Antibody substitutions against a DUF1798 family protein

Our target was a DUF1798 family protein from Caldibacillus debilis, or possibly one domain of it. The site spanned neighbouring helices and the acidic tail that follows them, and the binder was an antibody Fv. Every structure and binding effect here came from computation rather than measurement.

The target sequence: MADIPKLAQLTKELLHYLKETDEIFQEVKRKGEKRDFYTEVKPYCDRLHGVVSRWKDLAAEWQREAKPKNIFPVQIENTAENFNTIAVQAFYPETSYKRFKHHASSIHYILEKMLAELEGDSADEKSPPSA

The starting antibody: VH: EVQLVESGGDLVKPGGSLKLSCAASGFTFSSHRMSWVRQTPDKRLEWVATITARGSITYYPDTVKGRFTISRDNAKNTLYLQMSSLKSEDTAMYYCTRSFRTPENPLGTMAYWGQGTSVTVSS VL: NIMMTQSPSSLAVSAGEKVTMNCKSSQSLFLDDDRLNYLAWYQQKPGQSPKLLIYWASTRASGVPDRFTGSGSGTDFTLTISSVQTEDLAVYYCHQDLFFPPQTFGGGTKLEIK

Computed backbone of the complex, before any changes:
């Protein structure tokens, strides 16, 4: 049985890493200077890849057991892959801004959806009122 | 009936601090992400902060990051905005907003807005 | 940040006329995952708070009259009012809520009724 509190913790950690990864990319794009691979890129990516790996394994277990209606196995796999990719790409000024933001938005979508499910957030209504 | 009532707006001097509140009722407050949006005197709208339902993650634009802190007390059904190092550019009507969420789409559209509380930053 | 540009900044029409206003974003608001455009339209009548009219580019919020139609995709979006009523006097804002903040608003289009 998947450890729901632990999965929620990992999902929050990844949301924090996503914010940091985006901030790194914005600064790298602004300066036009890549960071040193051995002192900055590799240590960051190794830490992040470790969290992504643990999250992916536990998320896959949870998905099989809980069978959440709106979170599919392929989305978990793609989120892990995309995160590992943009974690490296964030450090290089030649990375496409549009492509980076597109992947970051997709990762954000899945992590936020998962966190809401894990924390028991309720959907309010079928359609928002104009009132 | 969803109700959002802001309070705490005031006249403050540059460099000052102010804490805004938003009293929420008519819904399960702890299940919804909340935001602050401000409207400057020229009628432009600017998003200033978002907080997740449980308060785990907060988001800010660069214009207020480091100076503003969004928080919530889910036991009191209250949203807060702590503002510090206030500038004349922060003069605005501040709105409390609640997201709308469906099972298919976790991101909130700001569907519910309070009436606002006025903040003036002037010497 | 994603910039939102609205045009025109203001316009005046007679009741019953068709009105079209535009919103352009500096990058696509389309998310491949759910194939939705994360663009909303808000109406703000004088002295009132903004009210949601349209979300996901083309979905009307509950209670919004059929005369309001949102359309467009990617970077170009349109709000159309098929037969303007006197109560439609307002400023209309487009808004993007791309999944990774910041959220941004357009500068608004002021609609006046002659």
């Amino acid at each position: 049985m998947a450890d729901i509190p632990k999965l929620a913790q990992l999902t929050k950690e990844l949301l924090h890493y996503l914010k940091e990864t985006d901030e790194i990319f914005q600064e790298v794009k602004r300066k036009g200077e890549k960071r040193d691979f051995y002192t900055e890129v590799k240590p960051y990516c190794d830490r992040l890849h470790g969290v992504v790996s643990r999250w992916k394994d536990l998320a896959a277990e949870w998905q099989r057991e809980a069978k959440p209606k709106n979170i599919f196995p392929v989305q978990i796999e793609n989120t892990a892959e995309n995160f590992n990719t943009i974690a490296v790409q964030a450090f290089y000024p030649e990375t496409s801004y549009k492509r980076f933001k597109h992947h970051a938005s997709s990762i954000h979508y899945i992590l936020e959806k998962m966190l809401a499910e894990l924390e028991g957030d309720s959907a309010d209504e079928k359609s928002p009122p104009s009132a | 009936e969803v109700q959002l009532v802001e309070s705490g707006g005031d006249l403050v001097k540059p460099g000052g601090s102010l804490k805004l509140s938003c009293a929420a009722s008519g819904f399960t407050f702890s299940s919804h992400r909340m935001s602050w949006v401000r409207q400057t005197p020229d009628k432009r709208l600017e998003w200033v902060a978002t907080i997740t339902a449980r308060g785990s993650i907060t988001y800010y634009p660069d214009t207020v990051k480091g100076r503003f802190t969004i928080s919530r007390d889910n036991a009191k059904n209250t949203l807060y905005l702590q503002m510090s190092s206030l500038k004349s550019e922060d003069t605005a009507m501040y709105y409390c907003t609640r997201s709308f969420r469906t099972p298919e789409n976790p991101l909130g559209t700001m569907a519910y807005w309070g009436q606002g509380t006025s903040v003036t930053v002037s010497s | 940040n994603i910039m939102m540009t609205q045009s025109p900044s203001s316009l005046a029409v007679s009741a019953g006329e068709k009105v079209t206003m535009n919103c352009k974003s500096s990058q696509s608001l389309f998310l491949d995952d759910d194939r939705l455009n994360y663009l909303a339209w808000y109406q703000q009548k004088p002295g009132q708070s903004p009210k949601l009219l349209i979300y996901w580019a083309s979905t009307r919020a509950s209670g919004v009259p059929d005369r309001f139609t949102g359309s467009g995709s990617g970077t170009d979006f349109t709000l159309t009012i098929s037969s303007v009523q006197t109560e439609d006097l307002a400023v209309y804002y487009c808004h993007q809520d791309l999944f990774f903040p910041p959220q941004t608003f357009g500068g608004g289009t002021k609609l006046e009724i002659k």

H: and L: mark heavy- and light-chain residues, numbered sequentially along each chain; residues without a prefix belong to the target. Each design was made from the best one so far, which we'll call the template.

We began with H:Y59R+L:Y55L, and in their presence predicted binding was greatly diminished. In CDR-H2, H:Y59 had rested against K19 and hydrogen-bonded to H108 and E112, while framework L:Y55 lay against P128. Both aromatic rings were gone, but with no reliable model of the complex we could not tell which mattered.

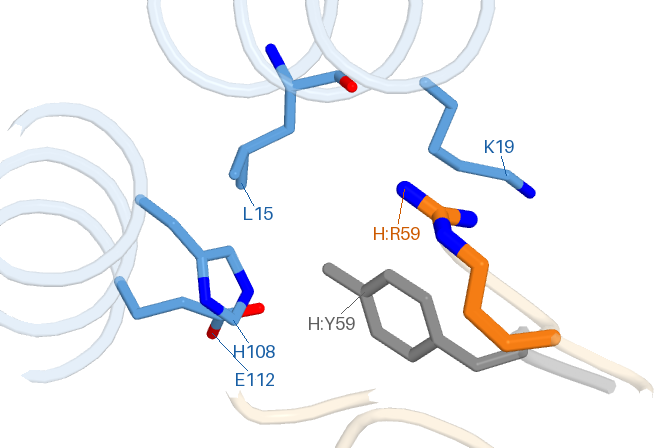
H:Y59R overlaid on the template's pose near K19, H108 and E112, with the old side chain gray, the new one orange and target residues blue. Only one of the repeated predictions is pictured each time, with dashes for its possible hydrogen bonds; some don't hold up in repeat predictions, and the text doesn't count them.

Scoring placed L:D34E+L:Y55D+L:F100V far below the template in predicted binding, again without a trustworthy pose. L:D34 in CDR-L1 had only grazed Y109, but L:F100 in CDR-L3 had covered L18, K19 and H108. Valine may have been too small for that surface, and aspartate was an unlikely partner for P128.

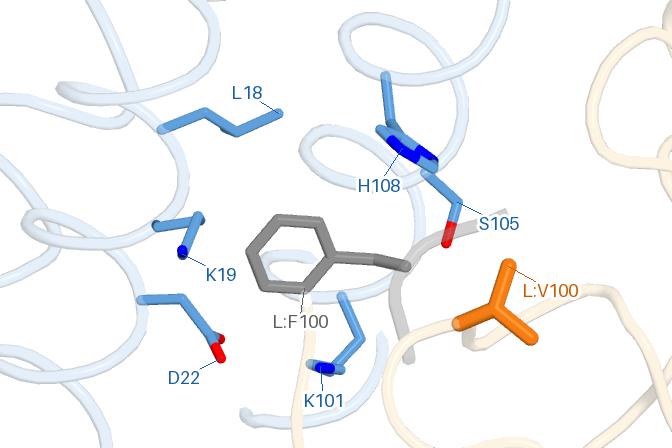
L:F100V overlaid on the template's pose near L18, K19 and H108.

With H:R54K+L:D97Y, affinity was expected to increase. In CDR-H2, lysine stayed against E119, though this model lacked the arginine's hydrogen bond to its backbone. Position L:97 in CDR-L3 made no lasting contact before or after. The contacts did not explain the gain, but this became the template.

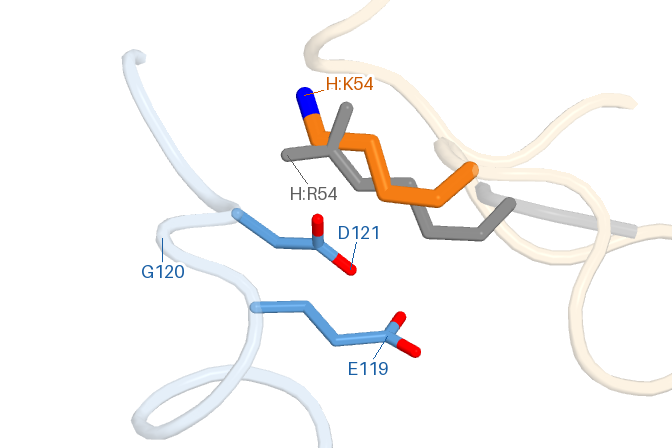
H:R54K beside E119, G120 and D121.

In the presence of H:R33W+L:L31T, modelled binding fell sharply, and no dependable pose emerged. H:R33 in CDR-H1 had formed a salt bridge with E112, which tryptophan cannot do. In CDR-L1, threonine offered less nonpolar surface than the leucine that had leaned on Y109. Either change could have been responsible.

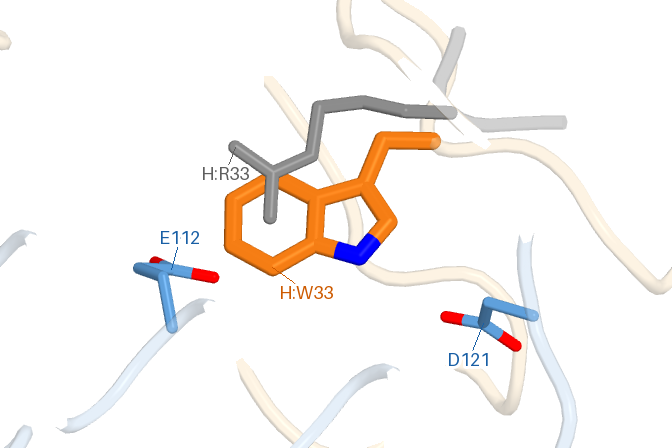
H:R33W overlaid on the template's pose near E112 and D121.

The prediction for H:H32K+H:S56I+H:I57V placed it above the template. In CDR-H1, histidine had only brushed D124; lysine formed a salt bridge with it and hydrogen-bonded to S122. In CDR-H2, H:I56 lay against K12, L115 and E119, with backbone hydrogen bonds to K12 and E119, while H:V57 gave up L15 but retained K12 and L115. H:R101 also gained a salt bridge with D121. Better charge pairing and more nonpolar contact plausibly shared the credit, and all three substitutions were carried forward.

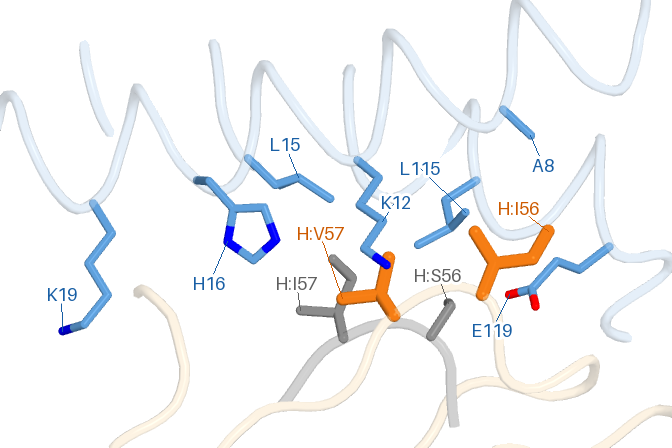
H:S56I and H:I57V among K12, L15, L115 and E119.

With H:R33K+H:T52I+H:R101E, affinity was predicted to drop steeply. H:K33 preserved the bridge to E112, but H:I52 in CDR-H2 lost threonine's hydrogen bond to E119 and its contact with L115. In CDR-H3, H:R101 had paired with D121 and bonded to the tail's backbone; glutamate merely skimmed A123 and E125. Placing a negative charge beside an acidic tail was probably costly.

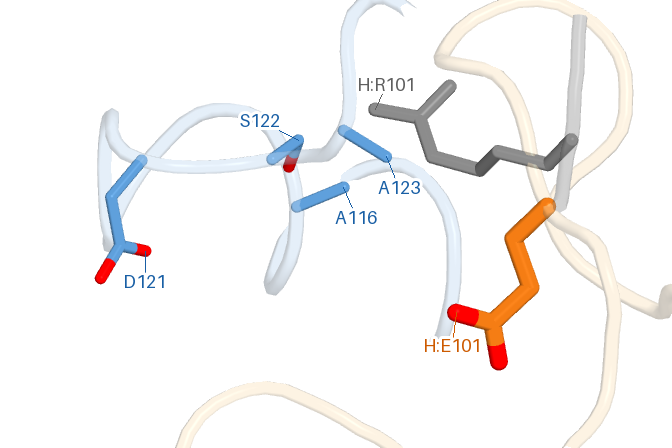
H:R101E near D121, S122 and A123.

Given H:V57D+L:Y55S+L:R60S, binding appeared much weaker in the model. H:D57 kept K12 and found a hydrogen bond to H16, but left L115, a poor partner for a charged group. L:S55 lost tyrosine's contact with S127, and L:S60 in CDR-L2 lost a marginal one there. The new hydrogen bond apparently could not compensate.

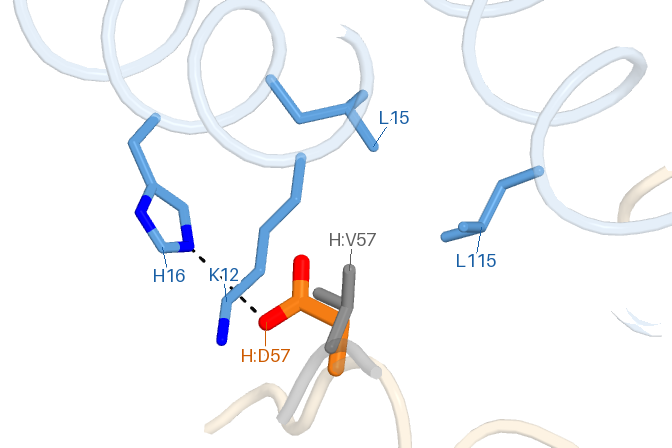
H:V57D near K12, H16 and L115.

H:K32T+H:R101I+H:L107E ranked far below the template in predicted binding and yielded no convincing pose. It removed the positive charges paired with D124 and D121. It also put glutamate where H:L107 in CDR-H3 had touched E112, inviting repulsion.

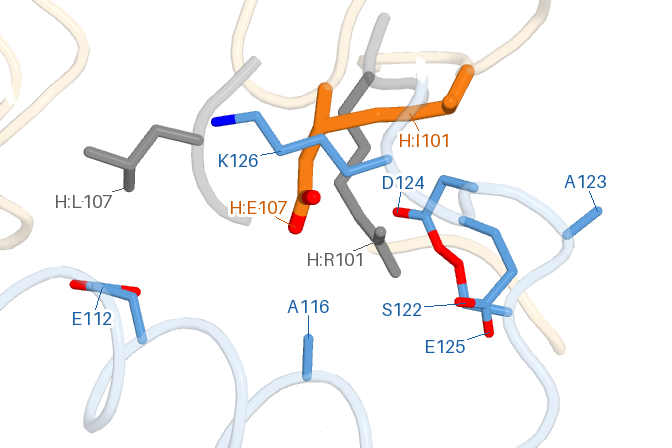
H:R101I and H:L107E near E112, A123 and D124.

With H:G55E+H:N105S+L:F99H, the expected affinity rose. H:E55 in CDR-H2 kept glycine's backbone hydrogen bond to E119, and H:S105 in CDR-H3 just reached Y109, where asparagine had made no stable contact. In CDR-L3, L:F99 had lain against D22, A104 and H108, whereas histidine only grazed K101 and S105. These contacts offered no clear reason for the improvement. This design became the template.

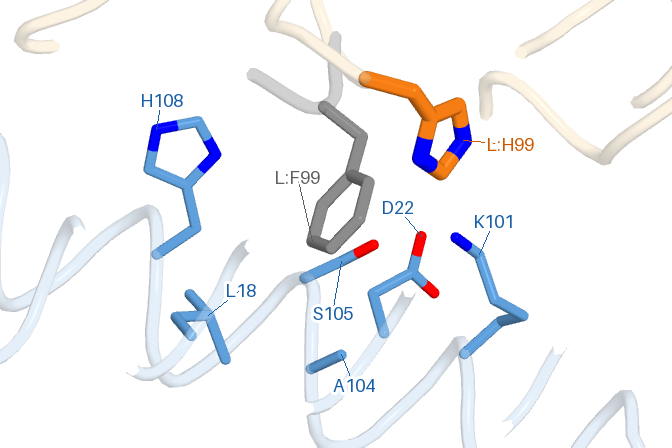
L:F99H near D22, K101, S105 and H108.

In the presence of H:I56V+H:F100K, predicted binding was far poorer, with no reliable pose. H:I56 had touched A8, L115 and E119, and H:F100 in CDR-H3 had rested on D124 and P128. Valine shortened one nonpolar contact, and lysine, although attractive on charge alone, may have been a poor replacement for a ring against proline.

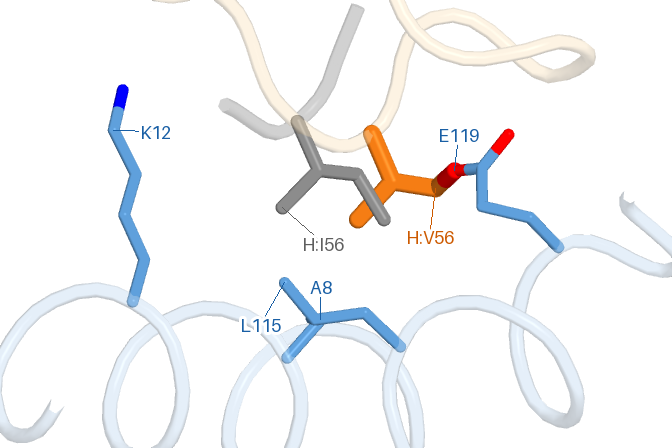
H:I56V near A8, L115 and E119.

The calculation put H:F100L+L:Y38H well beneath the template. H:L100 held on to D124 but lost P128, and L:H38 in CDR-L1 lost tyrosine's faint contact with Y109. Taken with the lysine result, this suggested that H:100 needed an aromatic ring, though neither substitution was tested alone.

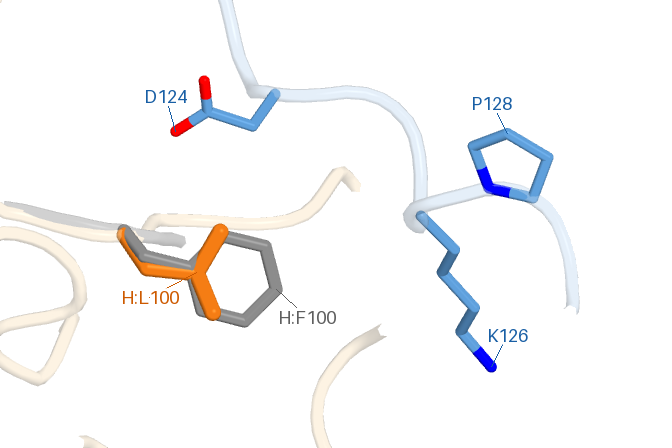
H:F100L near D124, K126 and P128.

With H:V57D+H:Y112W+L:D33E, a large fall in affinity was predicted. This time H:D57 lost both K12 and L115. H:W112 in CDR-H3 gained D124, P128 and P129, and L:E33 in CDR-L1 kept aspartate's contacts with S106 and Y109. Added contact on the tail did not rescue the design, and suspicion again fell on aspartate at H:57.

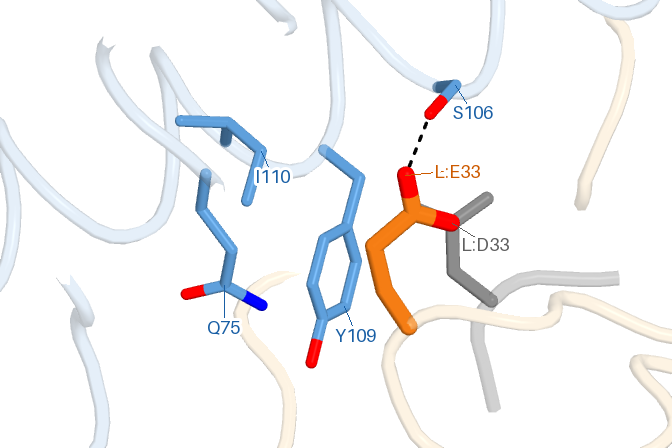
L:D33E near S106 and Y109.

Given H:S99G+H:A111V+L:D33E, computed binding was greatly reduced. In CDR-H3, H:G99 brushed D124 as serine had, and H:V111 gained P128. Here, however, L:E33 left S106 and Y109 for H102, and H:K32 lost its hydrogen bonds to S122. Since glutamate had kept its partners in the previous design, we could not blame the shift on it alone.

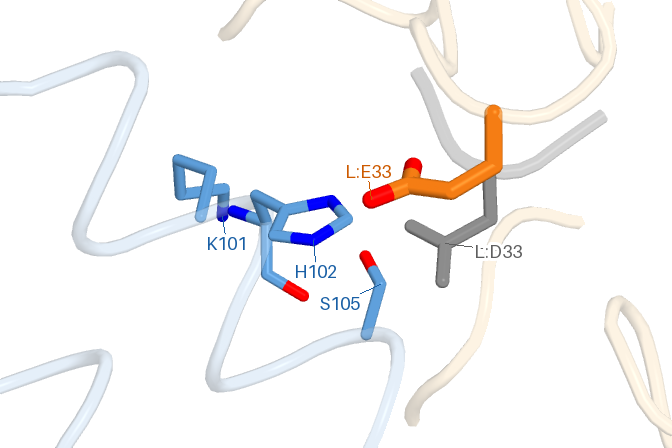
L:D33E near K101, H102 and S105, with the template overlaid on the new pose.

Scoring left L:L31P+L:Y55V+L:S62T far behind the template in predicted binding. L:P31 lost leucine's contacts with S105 and Y109. Position L:55 had no persistent contact with either side chain, while L:T62 in CDR-L2 added backbone hydrogen bonding to P128 and kept it with S130. Losing the leucine, or constraining its loop with proline, seemed the likeliest cost.

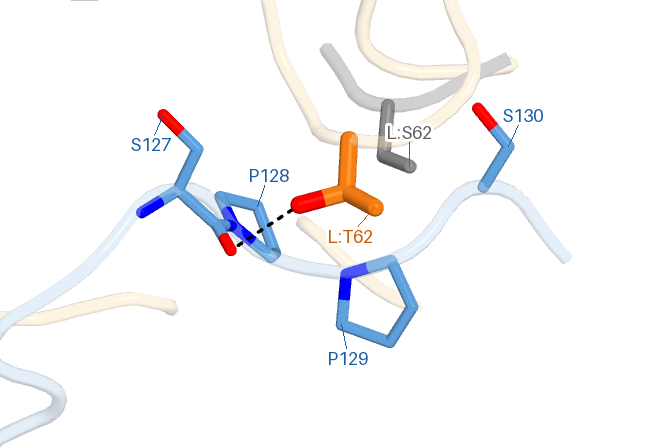
L:S62T near P128, P129 and S130.

With H:K32Q+H:R101T+L:D34M, affinity was expected to fall heavily, and no credible pose was found. L:D34 had been lying against Y109. Glutamine and threonine can hydrogen-bond, but neither could replace the salt bridges to D124 and D121, which probably mattered here.

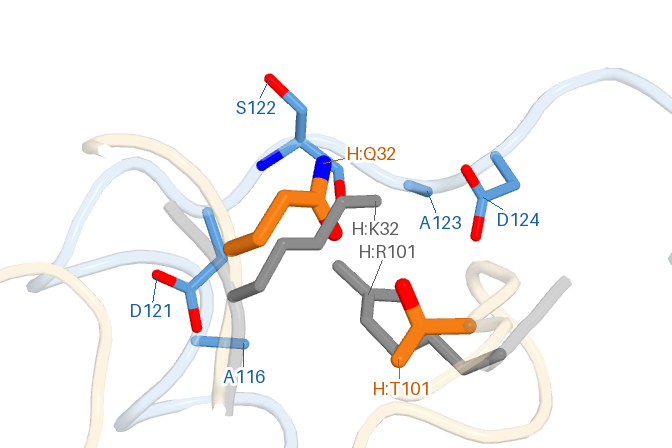
H:R101T and H:K32Q near D121, S122 and D124.

The best design therefore carried H:H32K+H:R54K+H:G55E+H:S56I+H:I57V+H:N105S+L:D97Y+L:F99H. Its predicted binding was far better than that of the starting antibody, and its interface was modelled with confidence.

Its sequence: VH: EVQLVESGGDLVKPGGSLKLSCAASGFTFSSKRMSWVRQTPDKRLEWVATITAKEIVTYYPDTVKGRFTISRDNAKNTLYLQMSSLKSEDTAMYYCTRSFRTPESPLGTMAYWGQGTSVTVSS VL: NIMMTQSPSSLAVSAGEKVTMNCKSSQSLFLDDDRLNYLAWYQQKPGQSPKLLIYWASTRASGVPDRFTGSGSGTDFTLTISSVQTEDLAVYYCHQYLHFPPQTFGGGTKLEIK

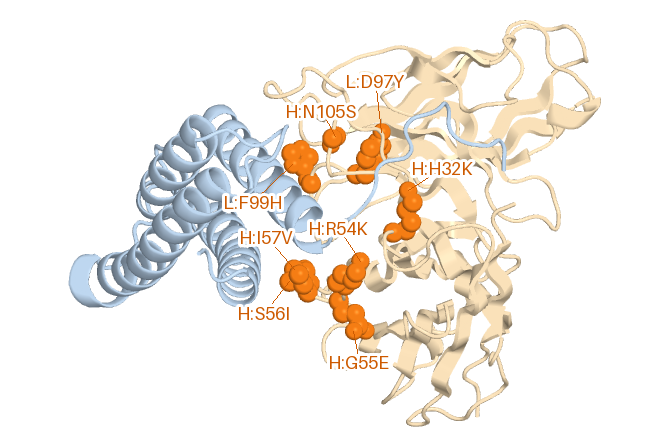
The final complex, with the target pale blue, the binder pale orange and side chains that differ from the start as orange spheres.

So what did this target want? Remembering that substitutions always came in groups, the predictions favored positive side chains facing its acids: H:K32 and H:R98 at D124, H:R101 at D121, and H:R33 at E112. They favored nonpolar H:I56 and H:V57 against L115, with H:T52 hydrogen-bonding to E119 and H:Y59 to E112. They also favored rings at H:F100 on P128 and L:F100 on H108, and L:L31 and L:D33 beside Y109.

The predictions argued against neutralizing or reversing those positive charges, placing acids at H:57 or H:107, and giving up those rings or the leucine. Extra contacts near P128, P129 and S130 never made up for losses elsewhere.